# Design review: a nanobody against a histidine kinase

The target was a histidine kinase, possibly a single domain of it.

Target sequence: MNTATMERPLAAVATGEAAASRSLDLQFSTAHEMHEGLDKAVATLIETAKASACGILVTRLHPGRFQVAVDESVPFGETYESIAA

Starting nanobody (VHH): EVKLVESGGGLVQPGGSLRLSCAASGFTFSYKNMGWYRQTPGKQRDLVADIRPGGYTRYGDSVKGRFTISRDNTKNTVYLQMNSLKPEDTAVYYCAARSSISGLGTYWGQGTQVTVSS

Co-folded model of the target and the binder:
């Protein structure tokens, strides 16, 4: 669903999750923001994923809303995707 | 506005070496999976090597141990060091940029020819 809004809380999510966070909760208003923001989120968690010897899971919670998290069920070095609803 | 410019291709004897470079612009380089693919006429593009933001690398079976991919995020450049070249490595080599998220497409360079003549 492309429920585009002009608000972008991406920076606010980053400030609420410390650099050592295992997950990020992100909301995007446009497809462009989503593509860049998801790639940034994965890149941000790489060092935590390495430290945990596992991978990263990208979960779509709602249209435009995602959780990106280090996840022990994802193989080391991989990024998997899922849809929660 | 996305640009990927390959260089370093050419003619080389079997057993020789070449280093390919790909300069990137128009996107945030450090977040992207960067890679090299090759194609001969009439065939699909085959993965040669890729490198992800964390430095994770992957190689095609026929090039493992001979080719090394690397990236320099400060120069927005990905490299392919090609050693022990064989005639079967002759192909057009393409730089590619991919999201970690599937289905978002791939950006491709124009390609650089590598010819290994016996």
């Amino acid at each position: 669903m492309n429920t585009a809004t002009m608000e972008r809380p991406l920076a606010a999510v980053a400030t609420g999750e410390a650099a050592a966070s295992r997950s990020l909760d992100l909301q995007f208003s446009t497809a462009h923001e989503m593509h860049e923001g998801l790639d940034k989120a994965v890149a941000t968690l790489i060092e935590t994923a390495k430290a945990s010897a596992c991978g990263i899971l990208v979960t779509r919670l709602h249209p435009g809303r995602f959780q990106v998290a280090v996840d022990e069920s994802v193989p080391f070095g991989e990024t998997y995707e899922s849809i929660a609803a | 506005e996305v640009k990927l410019v390959e260089s370093g291709g050419g003619l080389v004897q079997p057993g020789g070496s070449l280093r390919l470079s790909c300069a990137a612009s128009g996107f945030t380089f450090s977040y992207k999976n960067m890679g090299w693919y090759r194609q001969t006429p009439g065939k699909q593009r085959d993965l040669v090597a890729d490198i992800r933001p964390g430095g994770y690398t992957r190689y095609g079976d026929s090039v493992k141990g001979r080719f090394t991919i690397s990236r320099d995020n400060t120069k927005n450049t990905v490299y392919l060091q090609m050693n022990s070249l064989k005639p079967e490595d002759t192909a057009v080599y393409y730089c590619a940029a991919r999201s970690s998220i599937s289905g978002l497409g791939t950006y491709w360079g124009q390609g650089t020819q590598v010819t290994v003549s016996s």

The target site combined a helical face running from M34 to K50, strand residues V58 and E78 to E81, and loop residues F76 and G77. It offered hydrophobic surface at L38, V42 and V58, alongside acidic groups at E36, D39, E78 and E81.

All structures and effects on binding described here were computed, not measured. Each round changed the parent sequence, meaning the best nanobody up to that point. Numbering is sequential along each chain and follows no antibody scheme.

## Round 1

K32→R + R52→H, in CDR1 and CDR2, underperformed in silico. In the parent sequence, K32 formed a salt bridge with target D39, and R52 hydrogen-bonded to the backbone of target G77. The variant could not be placed reliably, leaving the responsible change unclear.

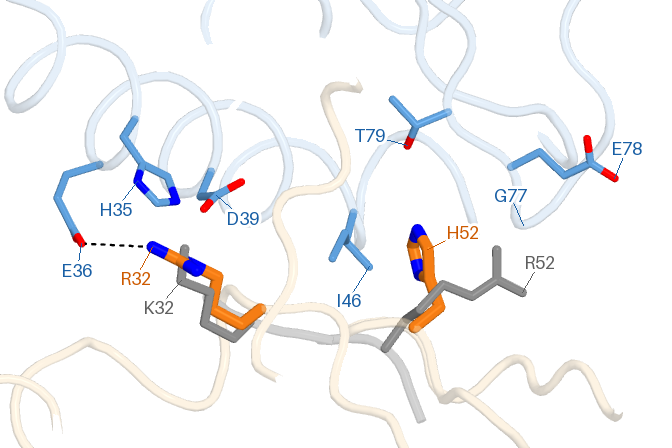
K32→R + R52→H near target D39 and G77, with old side chains gray, new ones orange and target residues blue. The close-ups each come from a single predicted structure, whose polar contacts are dashed; the text follows the consensus of the predictions, so the two can differ.

## Round 2

Y31→F in CDR1 left predicted binding about level and was not kept. Either ring lay against D39, K40 and A43 of the target helix, suggesting that the hydroxyl contributed little.

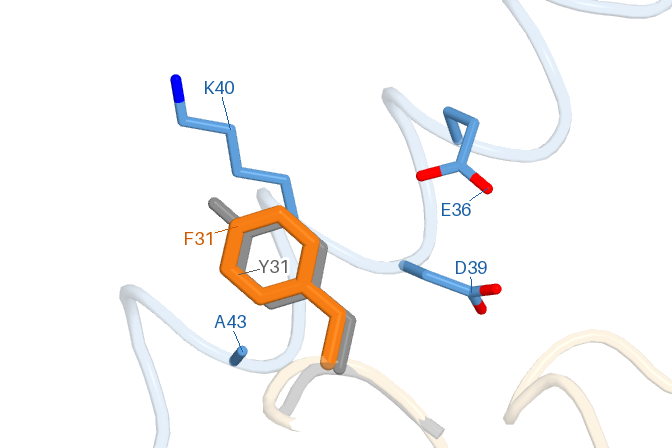
Y31→F beside target E36, D39, K40 and A43.

## Round 3

Y31→F + R52→Y + S100→Y + S102→E was expected to be a far weaker binder. No trustworthy pose emerged. In the parent's CDR3, S100 hydrogen-bonded through its backbone to target D39, and S102 bonded to target E81. A glutamate facing E81 may have been repelled, though it was not tested alone.

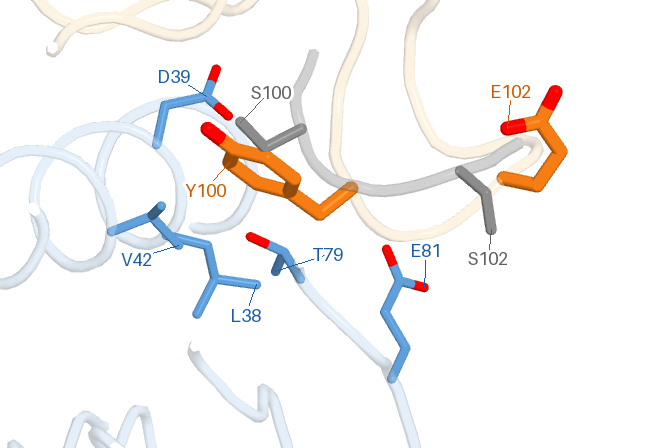
S100→Y + S102→E with target D39, V42 and E81.

## Round 4

Y31→R + R52→A + I101→M + L104→Y underperformed heavily in silico. The parent's CDR3 had set I101 against hydrophobic target residues L38 and V58, and L104 against target H35. Reshaping these side chains may have spoiled the fit, but the variant's placement was too uncertain to tell.

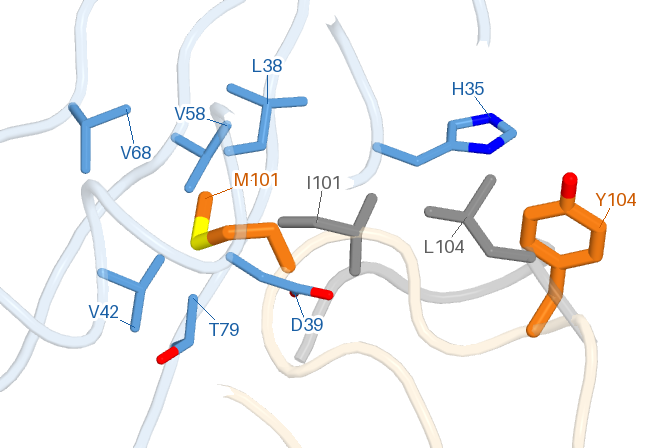
I101→M + L104→Y laid onto the parent's pose, near target H35, L38 and V58.

## Round 5

R52→N + P53→V in CDR2 outperformed in silico and became the parent sequence. The shorter N52 preserved the hydrogen bond to the backbone of target G77. V53 rested against target A43, which proline had only grazed. Better nonpolar packing was a plausible cause, although neither change was isolated.

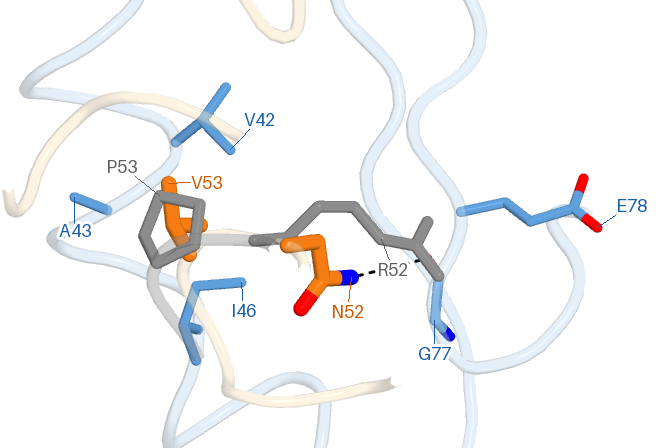
R52→N + P53→V with target A43, I46 and G77.

## Round 6

S100→P in CDR3 gave a weaker predicted binder. Proline, which has no backbone NH, lost the hydrogen bond to target D39 while still touching D39 and V42. Contact with target T79 also disappeared. In this background, a new contact between binder I101 and target E81 apparently did not compensate.

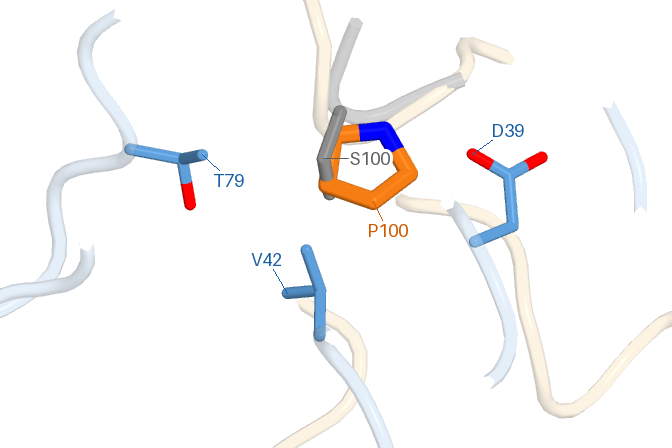
S100→P beside target D39, V42 and T79.

## Round 7

N33→Y + N52→R + S102→P + T106→A underperformed in silico. R52 added a salt bridge to target E78, Y33 only brushed the target, and position 106 remained without lasting contact. P102 gave up serine's backbone and side-chain hydrogen bonds to target E81, a loss that may have outweighed the new bridge.

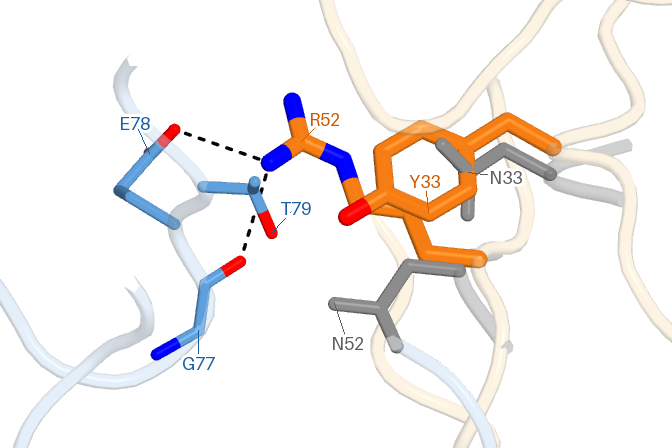
N33→Y + N52→R near target G77, E78 and T79.

## Round 8

V53→F + Y56→Q + S100→I + I101→Y was expected to bind more weakly. The pose shifted, with F53 reaching target I46, G77 and E78, and Y101 reaching target M34, R60 and F66. Meanwhile, Q56 largely withdrew from the target loop, and hydrogen bonds from binder positions 99 and 100 to target D39, and from binder G54 to target K50, vanished. The bulkier residues may have gained contacts by displacing more useful ones.

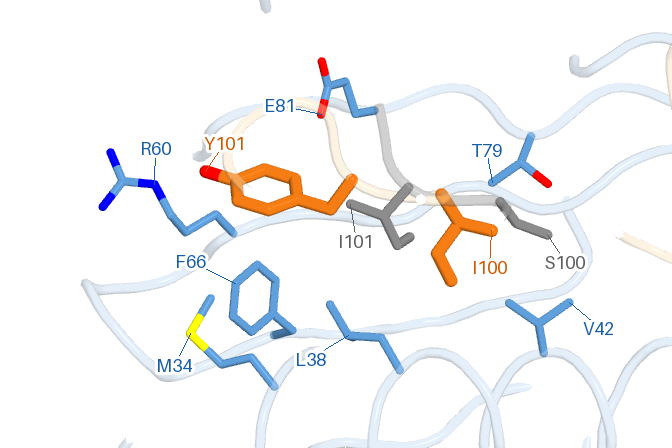
S100→I + I101→Y with target M34, L38, V42, R60 and F66.

## Round 9

S102→R made no appreciable difference in silico, so the parent sequence stayed. Arginine kept the backbone hydrogen bond to target E81 but lost the side-chain one, suggesting that the backbone bond mattered more.

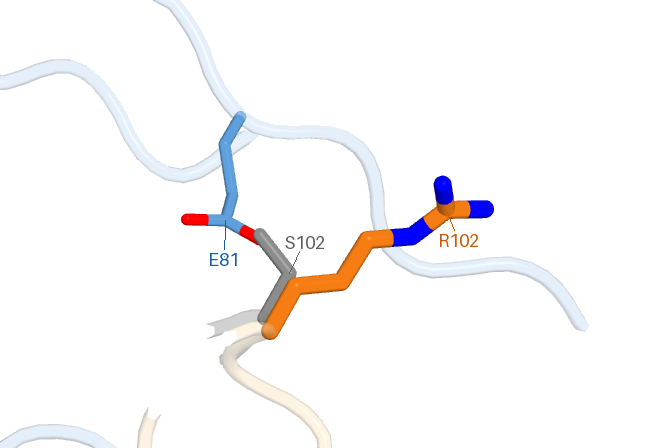
S102→R beside target E81.

## Round 10

With Y56→F in CDR2, the design was expected to be a stronger binder, and it was carried forward. Both rings lay against target F76 and G77, so the contacts did not explain the gain. A less polar ring may simply have suited this loop surface.

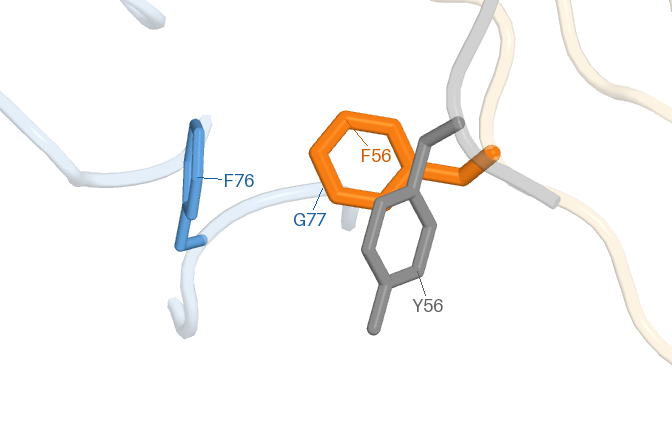
Y56→F beside target F76 and G77.

## Round 11

V53→M underperformed by a wide margin in silico. In this parent, valine sat against target I46, whereas methionine yielded no dependable pose. A compact, branched side chain probably fitted the helix better than a long, flexible one.

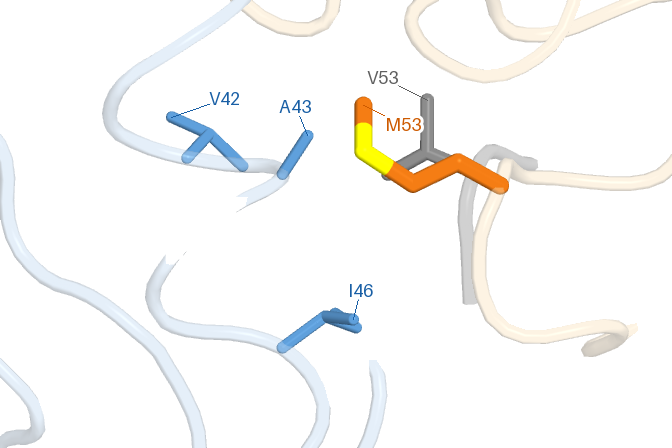
V53→M near target V42, A43 and I46.

## Round 12

N52→R + S100→P + S102→R + G103→S outperformed in silico and became the parent sequence. R102 formed a salt bridge with target E78 and retained the backbone bond to E81. S103 bonded to target E81 through both backbone and side chain, where glycine had made no stable contact. Binder I101 also extended its packing to target V42 and E81.

These gains plausibly outweighed the hydrogen bonds that positions 52 and 100 lost to target G77 and D39. Neither S100→P nor S102→R had helped alone, which pointed to S103 or to the combination.

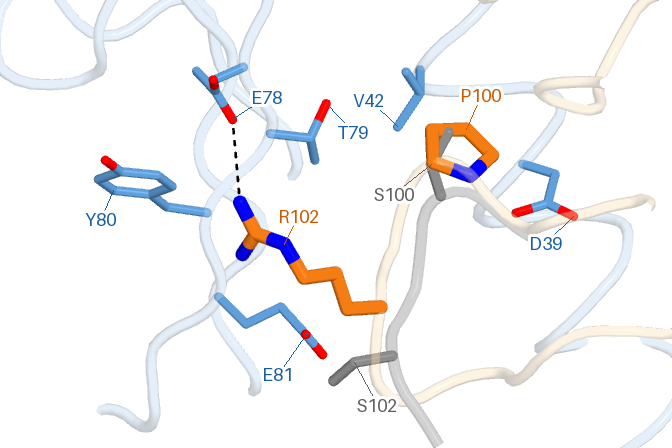
S100→P + S102→R with target V42, E78 and E81.

## Round 13

A much weaker binder was predicted for S99→R + I101→N. S99 had hydrogen-bonded to target D39, and I101 had covered target L38, V42 and V58. The variant found no convincing placement. Asparagine would suit that hydrophobic patch poorly, and arginine may have been too large for serine's place.

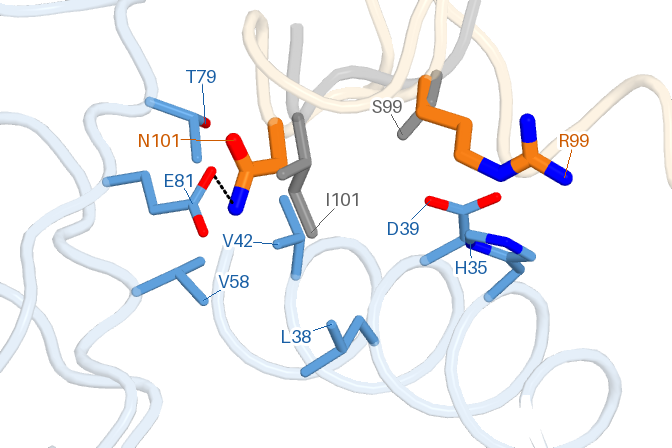
S99→R + I101→N near target L38, D39, V42 and V58.

## Round 14

I101→V + L104→D underperformed in silico. The shorter V101 no longer reached target V42, and D104 lost leucine's packing against target H35 and L38. Between them, binder R102 and S103 lost their backbone bonds to target E81, and the bridge to target E78 broke. Poorer flanking contacts may have loosened this stretch of CDR3.

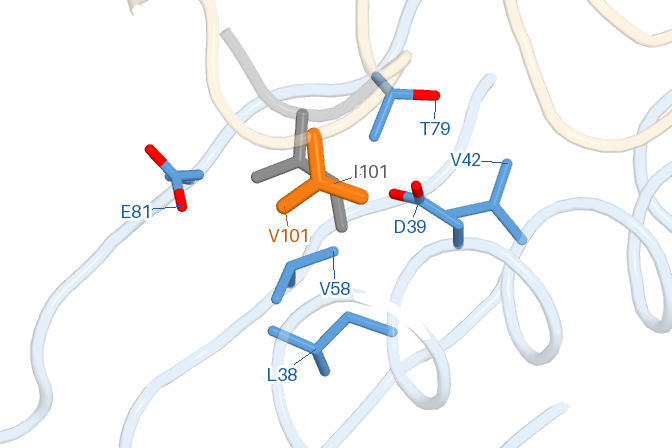
I101→V with target L38, V42, V58 and E81.

## Round 15

Y31→F + K32→G + P100→Y + S103→G was expected to be a far weaker binder. The glycines removed side chains that had engaged target D39 and E81, while tyrosine replaced a compact residue against target V42. Without a reliable pose, these possible costs could not be separated.

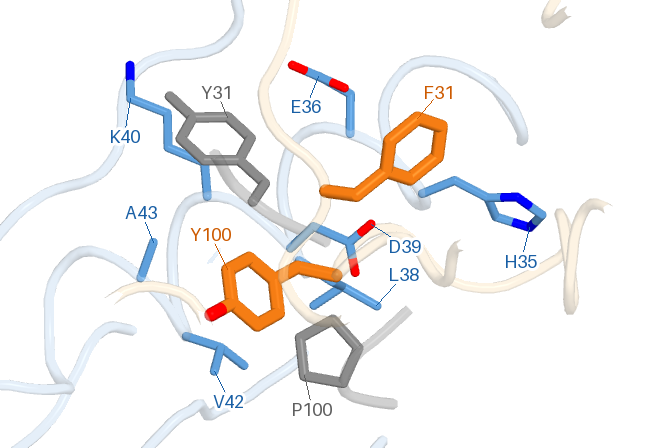
Y31→F + P100→Y laid onto the parent's pose, near target D39, K40 and V42.

## Round 16

Y31→N roughly matched the parent sequence in silico and was not adopted. Tyrosine had touched target E36, D39, K40 and A43, while asparagine touched only D39. The ring's broad footprint therefore seemed to add little.

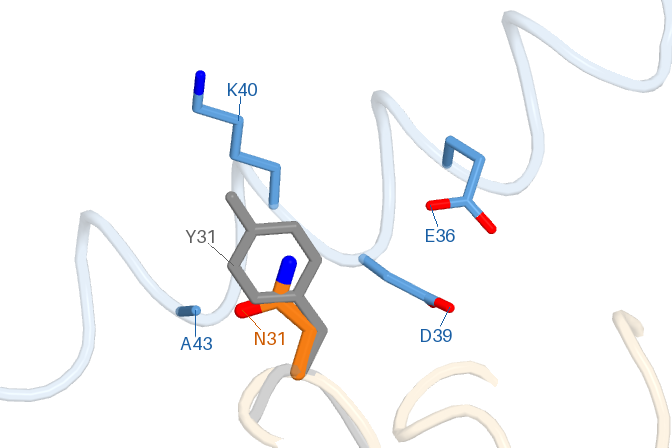
Y31→N beside target E36, D39, K40 and A43.

## Round 17

I101→V + S103→D underperformed sharply in silico. V101 kept isoleucine's partners, but D103 lost serine's bonds to target E81. Binder R102 also let go of target E78 and E81, and binder T28 lost a hydrogen bond to target E36. Repulsion between D103 and the acidic strand seemed the likelier cause, though it was not isolated.

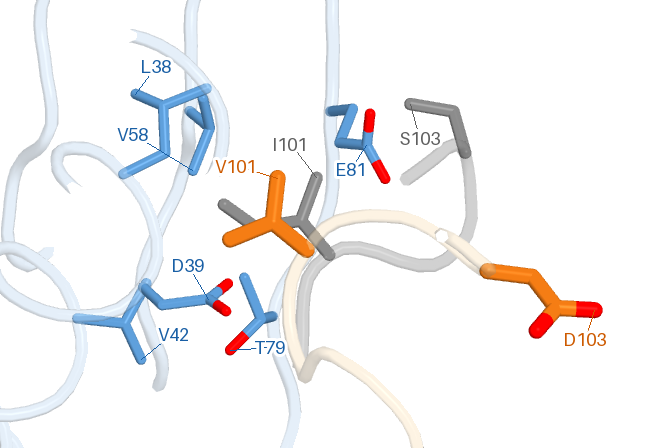
I101→V + S103→D with target L38, V42, V58 and E81.

## Round 18

P100→Y + R102→E produced a far weaker predicted binder. E102 kept the backbone bond to target E81, but the charge reversal removed the salt bridge with target E78. Y100 lay against target V42 and T79 while binder I101 lost V42, so crowding may have added to the electrostatic cost.

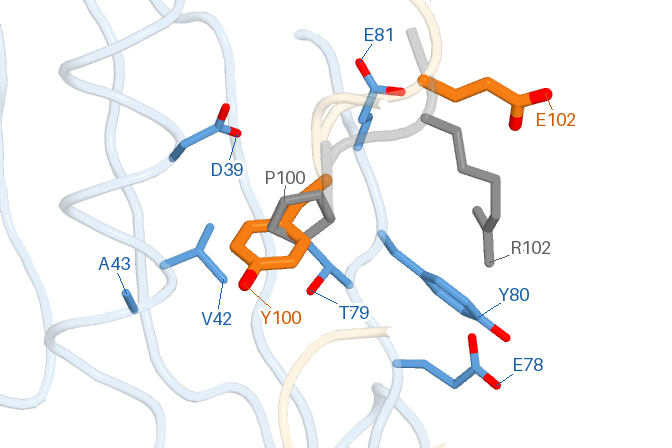
P100→Y + R102→E with target V42, E78, T79 and E81.

## The best design and what the target wants

The round 12 design was the best overall and was expected to be a far stronger binder than the start, with a confidently modelled interface. It carried P53→V + Y56→F + S100→P + S102→R + G103→S, with position 52 back at arginine.

Final sequence: EVKLVESGGGLVQPGGSLRLSCAASGFTFSYKNMGWYRQTPGKQRDLVADIRVGGFTRYGDSVKGRFTISRDNTKNTVYLQMNSLKPEDTAVYYCAARSPIRSLGTYWGQGTQVTVSS

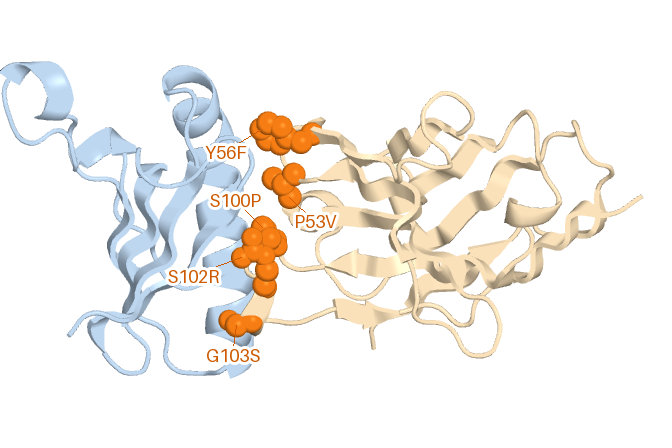
The final complex, with the target pale blue, the binder pale orange and side chains that differ from the start as orange spheres.

The predictions favored a CDR3 that served both the hydrophobic patch and the acidic strand. That meant isoleucine at 101 against target L38, V42 and V58, leucine at 104 against target H35 and L38, arginine at 102 for target E78, and serine at 103 for target E81. Proline at 100 was favored only in combination. In CDR2, the predictions preferred compact valine at 53 against the helix and phenylalanine at 56 against the loop. Binder K32 and S99, the charged and polar partners of target D39, remained in every parent sequence, while positions 31 and 52 tolerated some variation.

The predictions argued most directly against methionine at 53. They also disfavored acidic residues at 102 to 104, tyrosine at 100 and replacements of K32 or I101, although that evidence came entirely from combined changes.